The target is PurS, a subunit of phosphoribosylformylglycinamidine synthase, from Methanobacteriales. Its site consists of a helix rich in glutamate and a neighbouring strand near the end of the chain. The binder is a nanobody, numbered sequentially rather than by an antibody scheme. All structures and outcomes here are computed, and none is measured.

Target sequence: MKFMVEVRIRLKKGMLNPEAATIERALALLGYEVEDTDTTDVITFTMDEDSLEAVEREVEDMCQRLLCNPVIHDYDVSINEMEG

Starting nanobody: QVQLVESGGGLVQTGDSLRLSCAASGRSISDYNLGWFRQAPGKERELVAAISSNGRITYYADFAKGRFTISRDNAKNMLYLRMSSLKPEDTAVYYCAADSADLLTRDVEEYEYWGQGTQVTVSS

Computed backbone of the complex, before any changes:
Amino acid sequence: MKFMVEVRIRLKKGMLNPEAATIERALALLGYEVEDTDTTDVITFTMDEDSLEAVEREVEDMCQRLLCNPVIHDYDVSINEMEG
Amino acid sequence: QVQLVESGGGLVQTGDSLRLSCAASGRSISDYNLGWFRQAPGKERELVAAISSNGRITYYADFAKGRFTISRDNAKNMLYLRMSSLKPEDTAVYYCAADSADLLTRDVEEYEYWGQGTQVTVSS
């Protein structure tokens, strides 16, 4: 079975986000007033696995070992079965 | 033992949105993976969407992608399904279900607790 996976990664609440702060300041200089600027990394891929359980296990391992730093990041995973 | 009660179903028109709710009692839903299933007349009960106990992982059936959003509020002991861009094909009885396993599953037989269902009818 083929699955589409979306991993959304952001800094935990309370962590400074220098990229977002820089963007917000630059927008203000251009005359755009915005609030609560944040950034989210979105990583998408497909997997061919026998079950949803296999996808879930493997994606969690990817997040813990490579895609994220669990100390500073929060992440969410959305999984869709790709059929017909 | 957890008891589940769905609400929010009804008759709507093609293109409408609808939000289903599932109220849990007896135990905290924080111990359970939760799912929304549906069953149209003459068809087998099928998974619409599932969400892990901590809310971090969600799964959607292909027909639900981009149109439906599953969410949970463990503090209020509630599960939700927001359905948008509804089609006549979405007409079914929708069920809330709970499973105590570690991992999400799409298998109907693995879900231990079920609500009574709420009817959603989408007219053309």
């Amino acid at each position: 079975m083929k699955f589409m996976v979306e991993v959304r990664i952001r800094l935990k609440k309370g962590m400074l986000n220098p990229e977002a702060a820089t963007i917000e300041r630059a927008l203000a200089l251009l005359g755009y007033e915005v609030e609560d600027t944040d950034t989210t990394d979105v990583i998408t891929f497909t997997m061919d696995e026998d079950s949803l359980e296999a996808v879930e296990r493997e994606v969690e391992d990817m997040c813990q070992r490579l895609l994220c730093n669990p100390v500073i990041h929060d992440y969410d995973v959305s999984i869709n079965e790709m059929e017909g | 033992q957890v008891q589940l009660v769905e609400s929010g179903g009804g008759l709507v028109q093609t293109g409408d949105s609808l939000r289903l709710s599932c109220a849990a009692s007896g135990r905290s839903i924080s111990d359970y993976n939760l799912g929304w299933f549906r069953q149209a007349p003459g068809k087998e009960r099928e998974l619409v969407a599932a969400i892990s106990s901590n809310g971090r992982i969600t799964y959607y059936a292909d027909f639900a992608k981009g149109r439906f959003t599953i969410s949970r509020d463990n503090a209020k002991n509630m599960l939700y399904l927001r359905m948008s861009s509804l089609k006549p094909e979405d007409t079914a009885v929708y069920y809330c279900a709970a499973d105590s396993a570690d991992l999400l599953t799409r298998d109907v037989e693995e879900y231990e607790y079920w609500g009574q269902g709420t009817q959603v009818t989408v007219s053309s």

At the start, binder residues R56 to Y60, running from CDR2 into the framework, pair backbone to backbone with the target strand at V77 and I79. CDR3 reaches the target helix at E53 and E56.

The first candidate is R106K+D107S, in CDR3. Binder R106 touches target M1 and forms a salt bridge with target E81, while D107 has no steady contact. This variant is predicted to bind more tightly than the starting design and becomes the running best. K106 keeps the bridge and trades M1 for target L52, and S107 remains out of contact. Removing a negative charge may help near so acidic a site, but neither substitution can be credited alone.

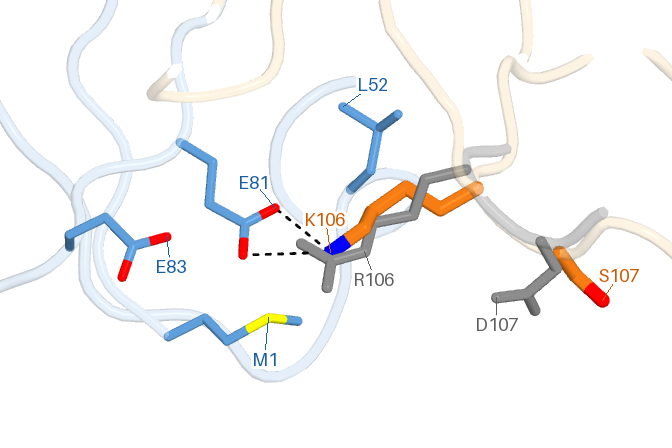
R106K+D107S near target M1, L52, E81 and E83, with old side chains gray, new ones orange and target residues blue. Throughout, dashed lines are the polar contacts of just the one model drawn; only those that persist from model to model count as bonds in the text.

Next comes D102S, at a CDR3 aspartate that only grazes target E56. The modelled complex is about as tight as that of the running best, and the substitution is not kept. Serine grazes E56 too, so this charge seems too peripheral to matter much.

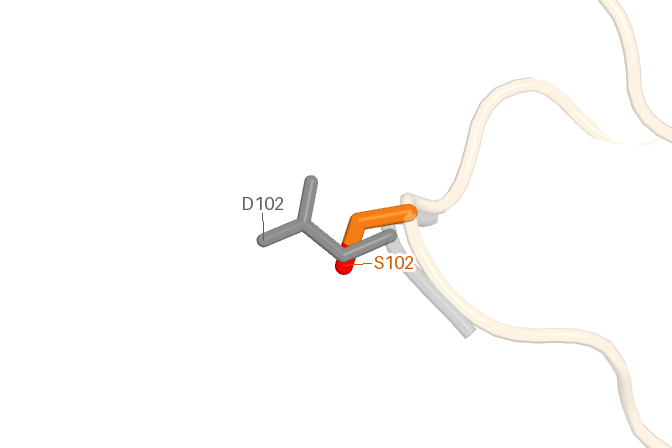
D102S, with no target residue close enough to draw.

K106H replaces the binder lysine that touches target L52 and bridges to E81. It is expected to weaken binding. Histidine retains L52 but loses the salt bridge, and binder Y60 loses a backbone hydrogen bond with E81. Shorter and mostly uncharged, histidine is probably a poor partner for that glutamate.

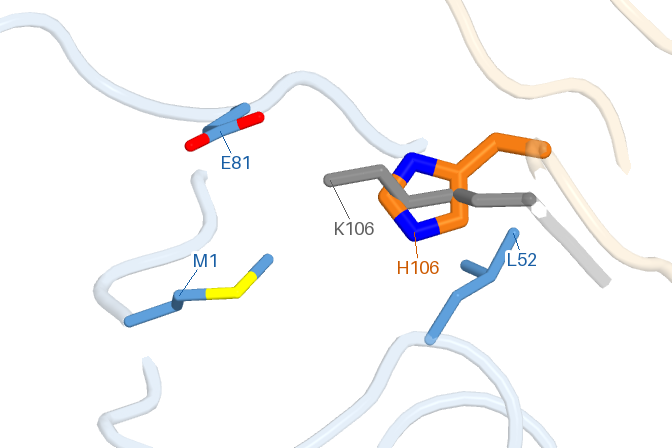
K106H with target M1, L52 and E81.

L103V+T105P alters a CDR3 leucine lying against target E53 and E56 and a threonine that hydrogen-bonds to E53. Bearing these substitutions, the binder is predicted to bind far less strongly, and it cannot be placed reliably on the target. Valine has less reach, while proline lacks the hydroxyl and constrains the loop. Either could be responsible.

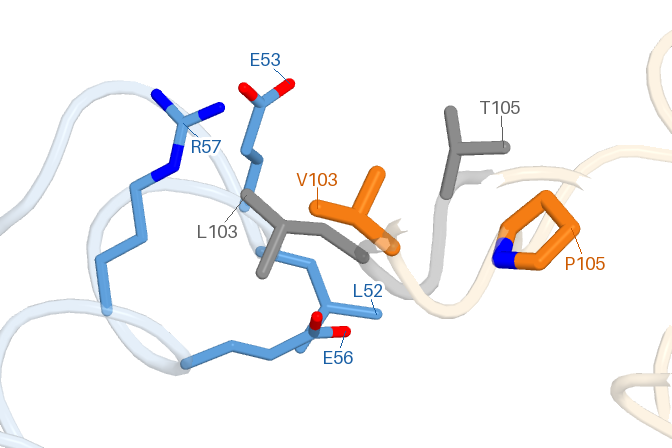
L103V+T105P with target L52, E53, E56 and R57.

L103N changes only that leucine, again at its contact with target E53 and E56. The variant is predicted to bind much less tightly than the running best. Asparagine still touches both glutamates, but the Y60 backbone bond to target E81 disappears, as does the contact of K106 with target L52. Leucine probably covers the nonpolar stems of the glutamates better than a polar amide can.

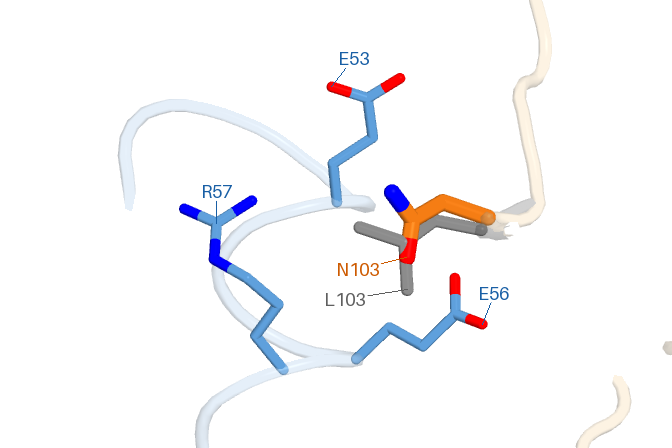
L103N with target E53, E56 and R57.

In CDR2, I57V+Y59Q changes an isoleucine resting on target E56 and V77 and a tyrosine that touches target L52, I79 and E81 and hydrogen-bonds to E81. The predicted complex is far weaker than that of the running best, with no dependable binding geometry. Both substitutions remove nonpolar surface, a plausible cause, though their shares cannot be separated.

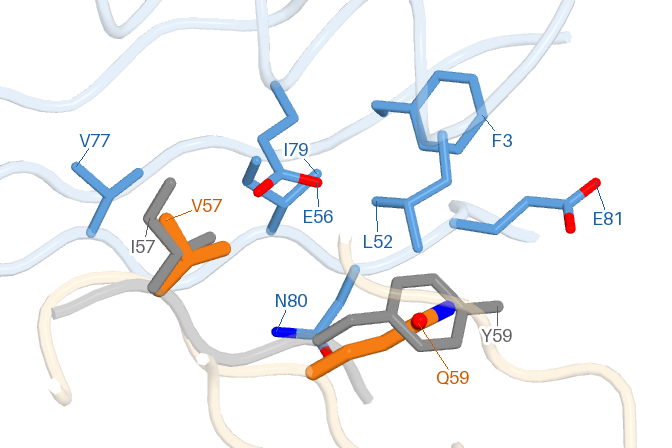
I57V+Y59Q with target F3, L52, E56, V77, I79, N80 and E81.

Y59N alone replaces the same tyrosine, which spans target L52, I79 and E81. It is expected to weaken binding greatly, and no trustworthy placement emerges. Asparagine can form hydrogen bonds, but it is probably too short to reach E81 and too polar to replace the ring.

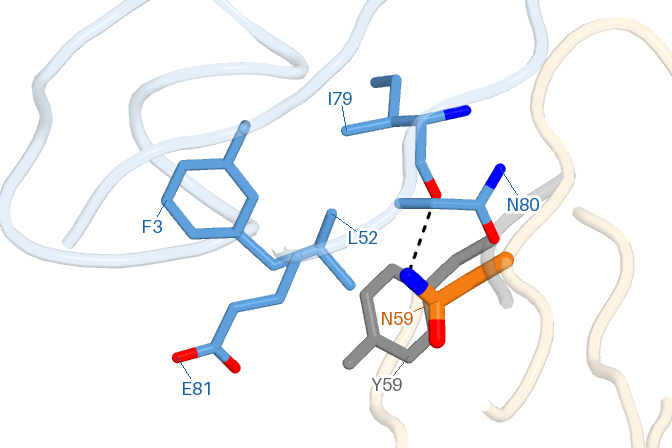
Y59N with target F3, L52, I79, N80 and E81.

S52T adds a methyl group to a CDR2 serine with no steady target contact. With this substitution, the binder is predicted to bind more strongly, and it becomes the running best. T52 just brushes target E56, binder I57 gains contact with target I79, and K106 leaves target L52. The benefit may be indirect, with the branched side chain helping to settle CDR2.

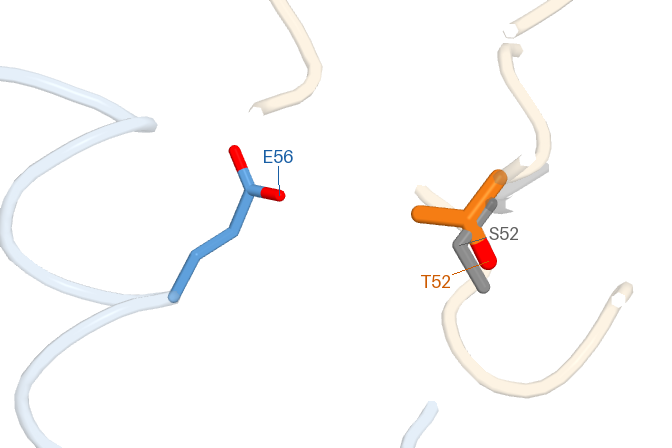
S52T beside target E56.

T58S removes a methyl group from a binder residue whose backbone pairs with target V77 and I79. The variant is computed to bind about as tightly as the running best, which stays unchanged. Serine preserves the pairing, suggesting that the main chain does the work here.

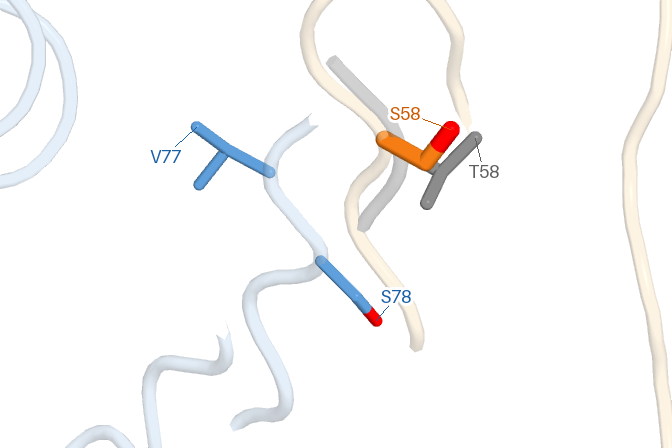
T58S with target V77 and S78.

L104K concerns a CDR3 leucine that leans on target E56 and hydrogen-bonds to it through its own backbone. The complex is predicted to be far weaker than that of the running best, and its arrangement is uncertain. Lysine might seem a good match for an acidic helix, but this spot appears to need nonpolar bulk more than an opposing charge.

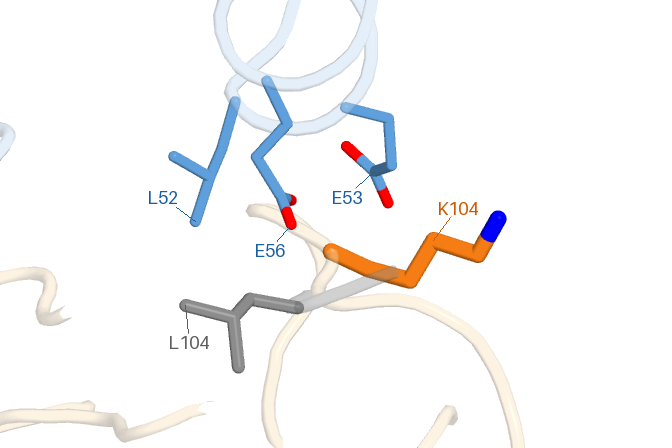
L104K laid onto the earlier design's pose, with target L52, E53 and E56.

E112D shortens a CDR3 glutamate that has no steady contact with the target. It is expected to leave binding about as it is and is not carried forward. Aspartate keeps the charge and likewise stays out of contact.

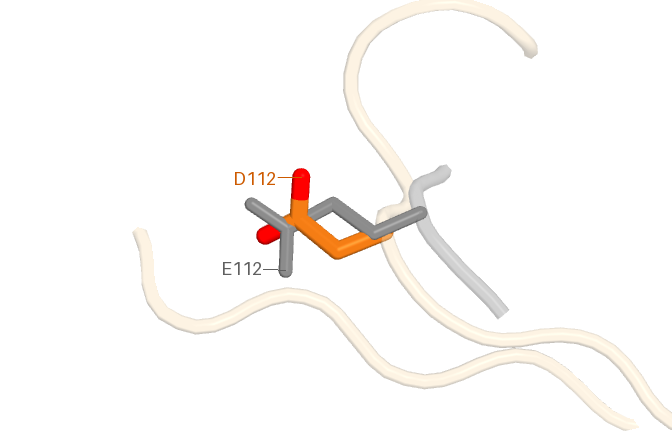
E112D, with no target residue near enough to show.

I57Y replaces the CDR2 isoleucine that now rests on target V77 and I79. Bearing this substitution, the binder is predicted to bind more strongly and becomes the running best. Tyrosine keeps those contacts, extends to target E56, V59 and E60, and hydrogen-bonds to both the backbone and side chain of E60. Its ring probably fills the space between strand and helix while its hydroxyl anchors the far end. The predicted gain comes even though binder Y59 leaves target I79 and binder D62 approaches the like charge of target E83.

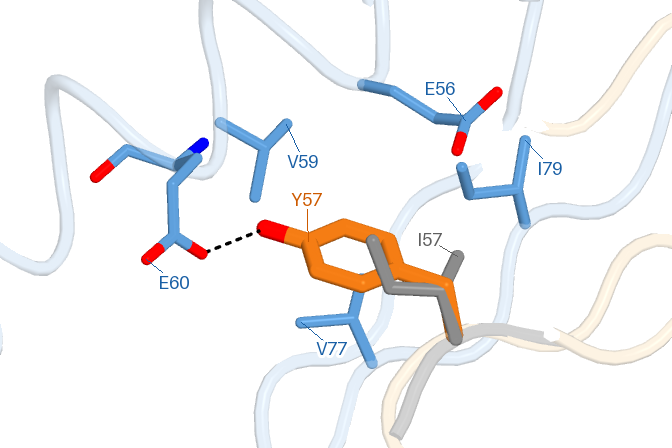
I57Y with target E56, V59, E60, V77 and I79.

Y59L puts an aliphatic side chain in place of the binder tyrosine that touches target L52 and hydrogen-bonds to E81. The variant is predicted to bind far less tightly than the running best. Leucine touches target L52 and I79 but loses E81, and framework contacts with target N80 and M82 fall away. Since the polar replacements also fare badly, the position seems to need both ring and hydroxyl.

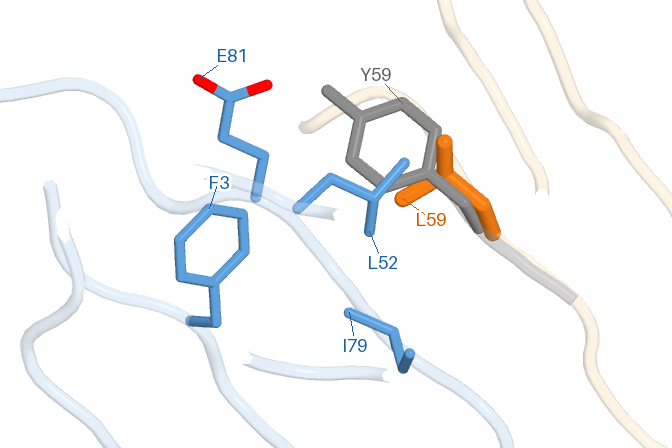
Y59L with target F3, L52, I79 and E81.

L104I+T105L changes the CDR3 leucine now lying against target L52 and E56, along with the threonine bonded to target E53. The modelled complex is less tight than that of the running best. I104 retains the leucine's contacts, whereas L105 only skims E53. The missing hydrogen bond is a plausible cause, although the altered branching at 104 may also contribute.

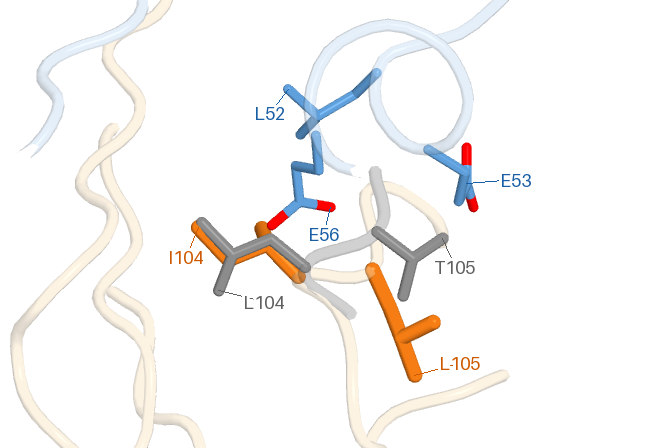
L104I+T105L with target L52, E53 and E56.

Y57E replaces the binder tyrosine that stretches from target V77 and I79 to E56, V59 and E60. It is expected to weaken binding sharply, and the binder no longer has a reliable position. Glutamate would put a negative charge near target E56 and E60 while giving up the nonpolar surface that both isoleucine and tyrosine supply.

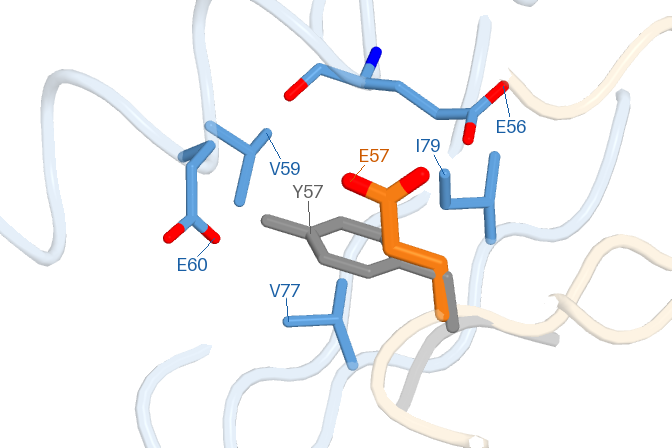
Y57E laid onto the earlier design's pose, with target E56, V59, E60, V77 and I79.

L104A trims the binder leucine that touches target L52 and E56 to a methyl group. So substituted, the binder is predicted to bind far less strongly. The backbone hydrogen bond to E56 survives, but the side-chain packing is gone, and binder Y57 loses target I79. The backbone bond alone appears insufficient.

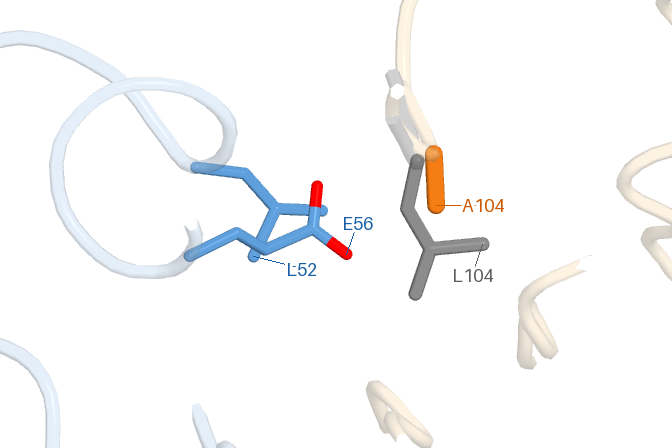
L104A with target L52 and E56.

L104H puts a polar ring in place of the same leucine against target L52 and E56. The variant is predicted to bind much less tightly than the running best. Histidine turns to target E53 and hydrogen-bonds there, abandoning L52 and E56, while binder R56 gains a salt bridge with target E60. These polar contacts apparently cannot make up for the lost leucine fit, in line with the lysine and alanine results.

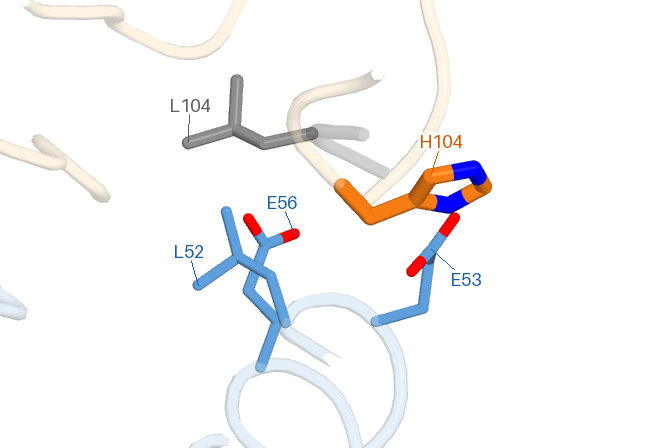
L104H with target L52, E53 and E56.

The best design overall carries S52T+I57Y+R106K+D107S. It is predicted to bind far better than the start, with a confidently modelled interface.

Final nanobody: QVQLVESGGGLVQTGDSLRLSCAASGRSISDYNLGWFRQAPGKERELVAAITSNGRYTYYADFAKGRFTISRDNAKNMLYLRMSSLKPEDTAVYYCAADSADLLTKSVEEYEYWGQGTQVTVSS

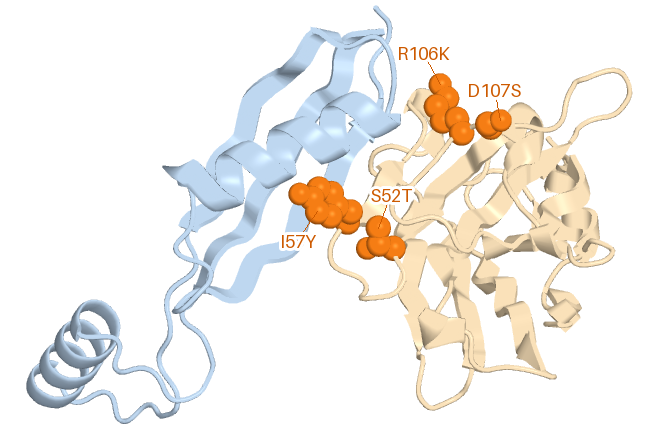
The whole final complex, with the target pale blue, the binder pale orange and side chains that differ from the start as orange spheres.

The predictions favor a binder that pairs its backbone with the target strand at V77, I79 and E81 and lays substantial side chains against the adjacent helix. Binder positions 56 to 60 supply the pairing, with either threonine or serine at 58. Tyrosine is favored at 57, linking target V77 and I79 to E60, and at 59, linking target L52 to E81. Threonine at binder position 52 seems to support this arrangement.

In CDR3, the predictions favor leucines at 103 and 104, covering target L52 and the stems of E53 and E56. They also favor a positive side chain at 106 for target E81 and, less certainly, a hydrogen-bond donor at 105 for target E53. The changes tried at 102 and 112 matter little. The things to avoid are an acid at binder 57, loss of the tyrosine at 59, histidine at 106, and small or polar replacements for the leucines. Acidic as this site is, the predictions favor nonpolar fit at its centre, with hydrogen bonds and a salt bridge placed where they can reach its glutamates.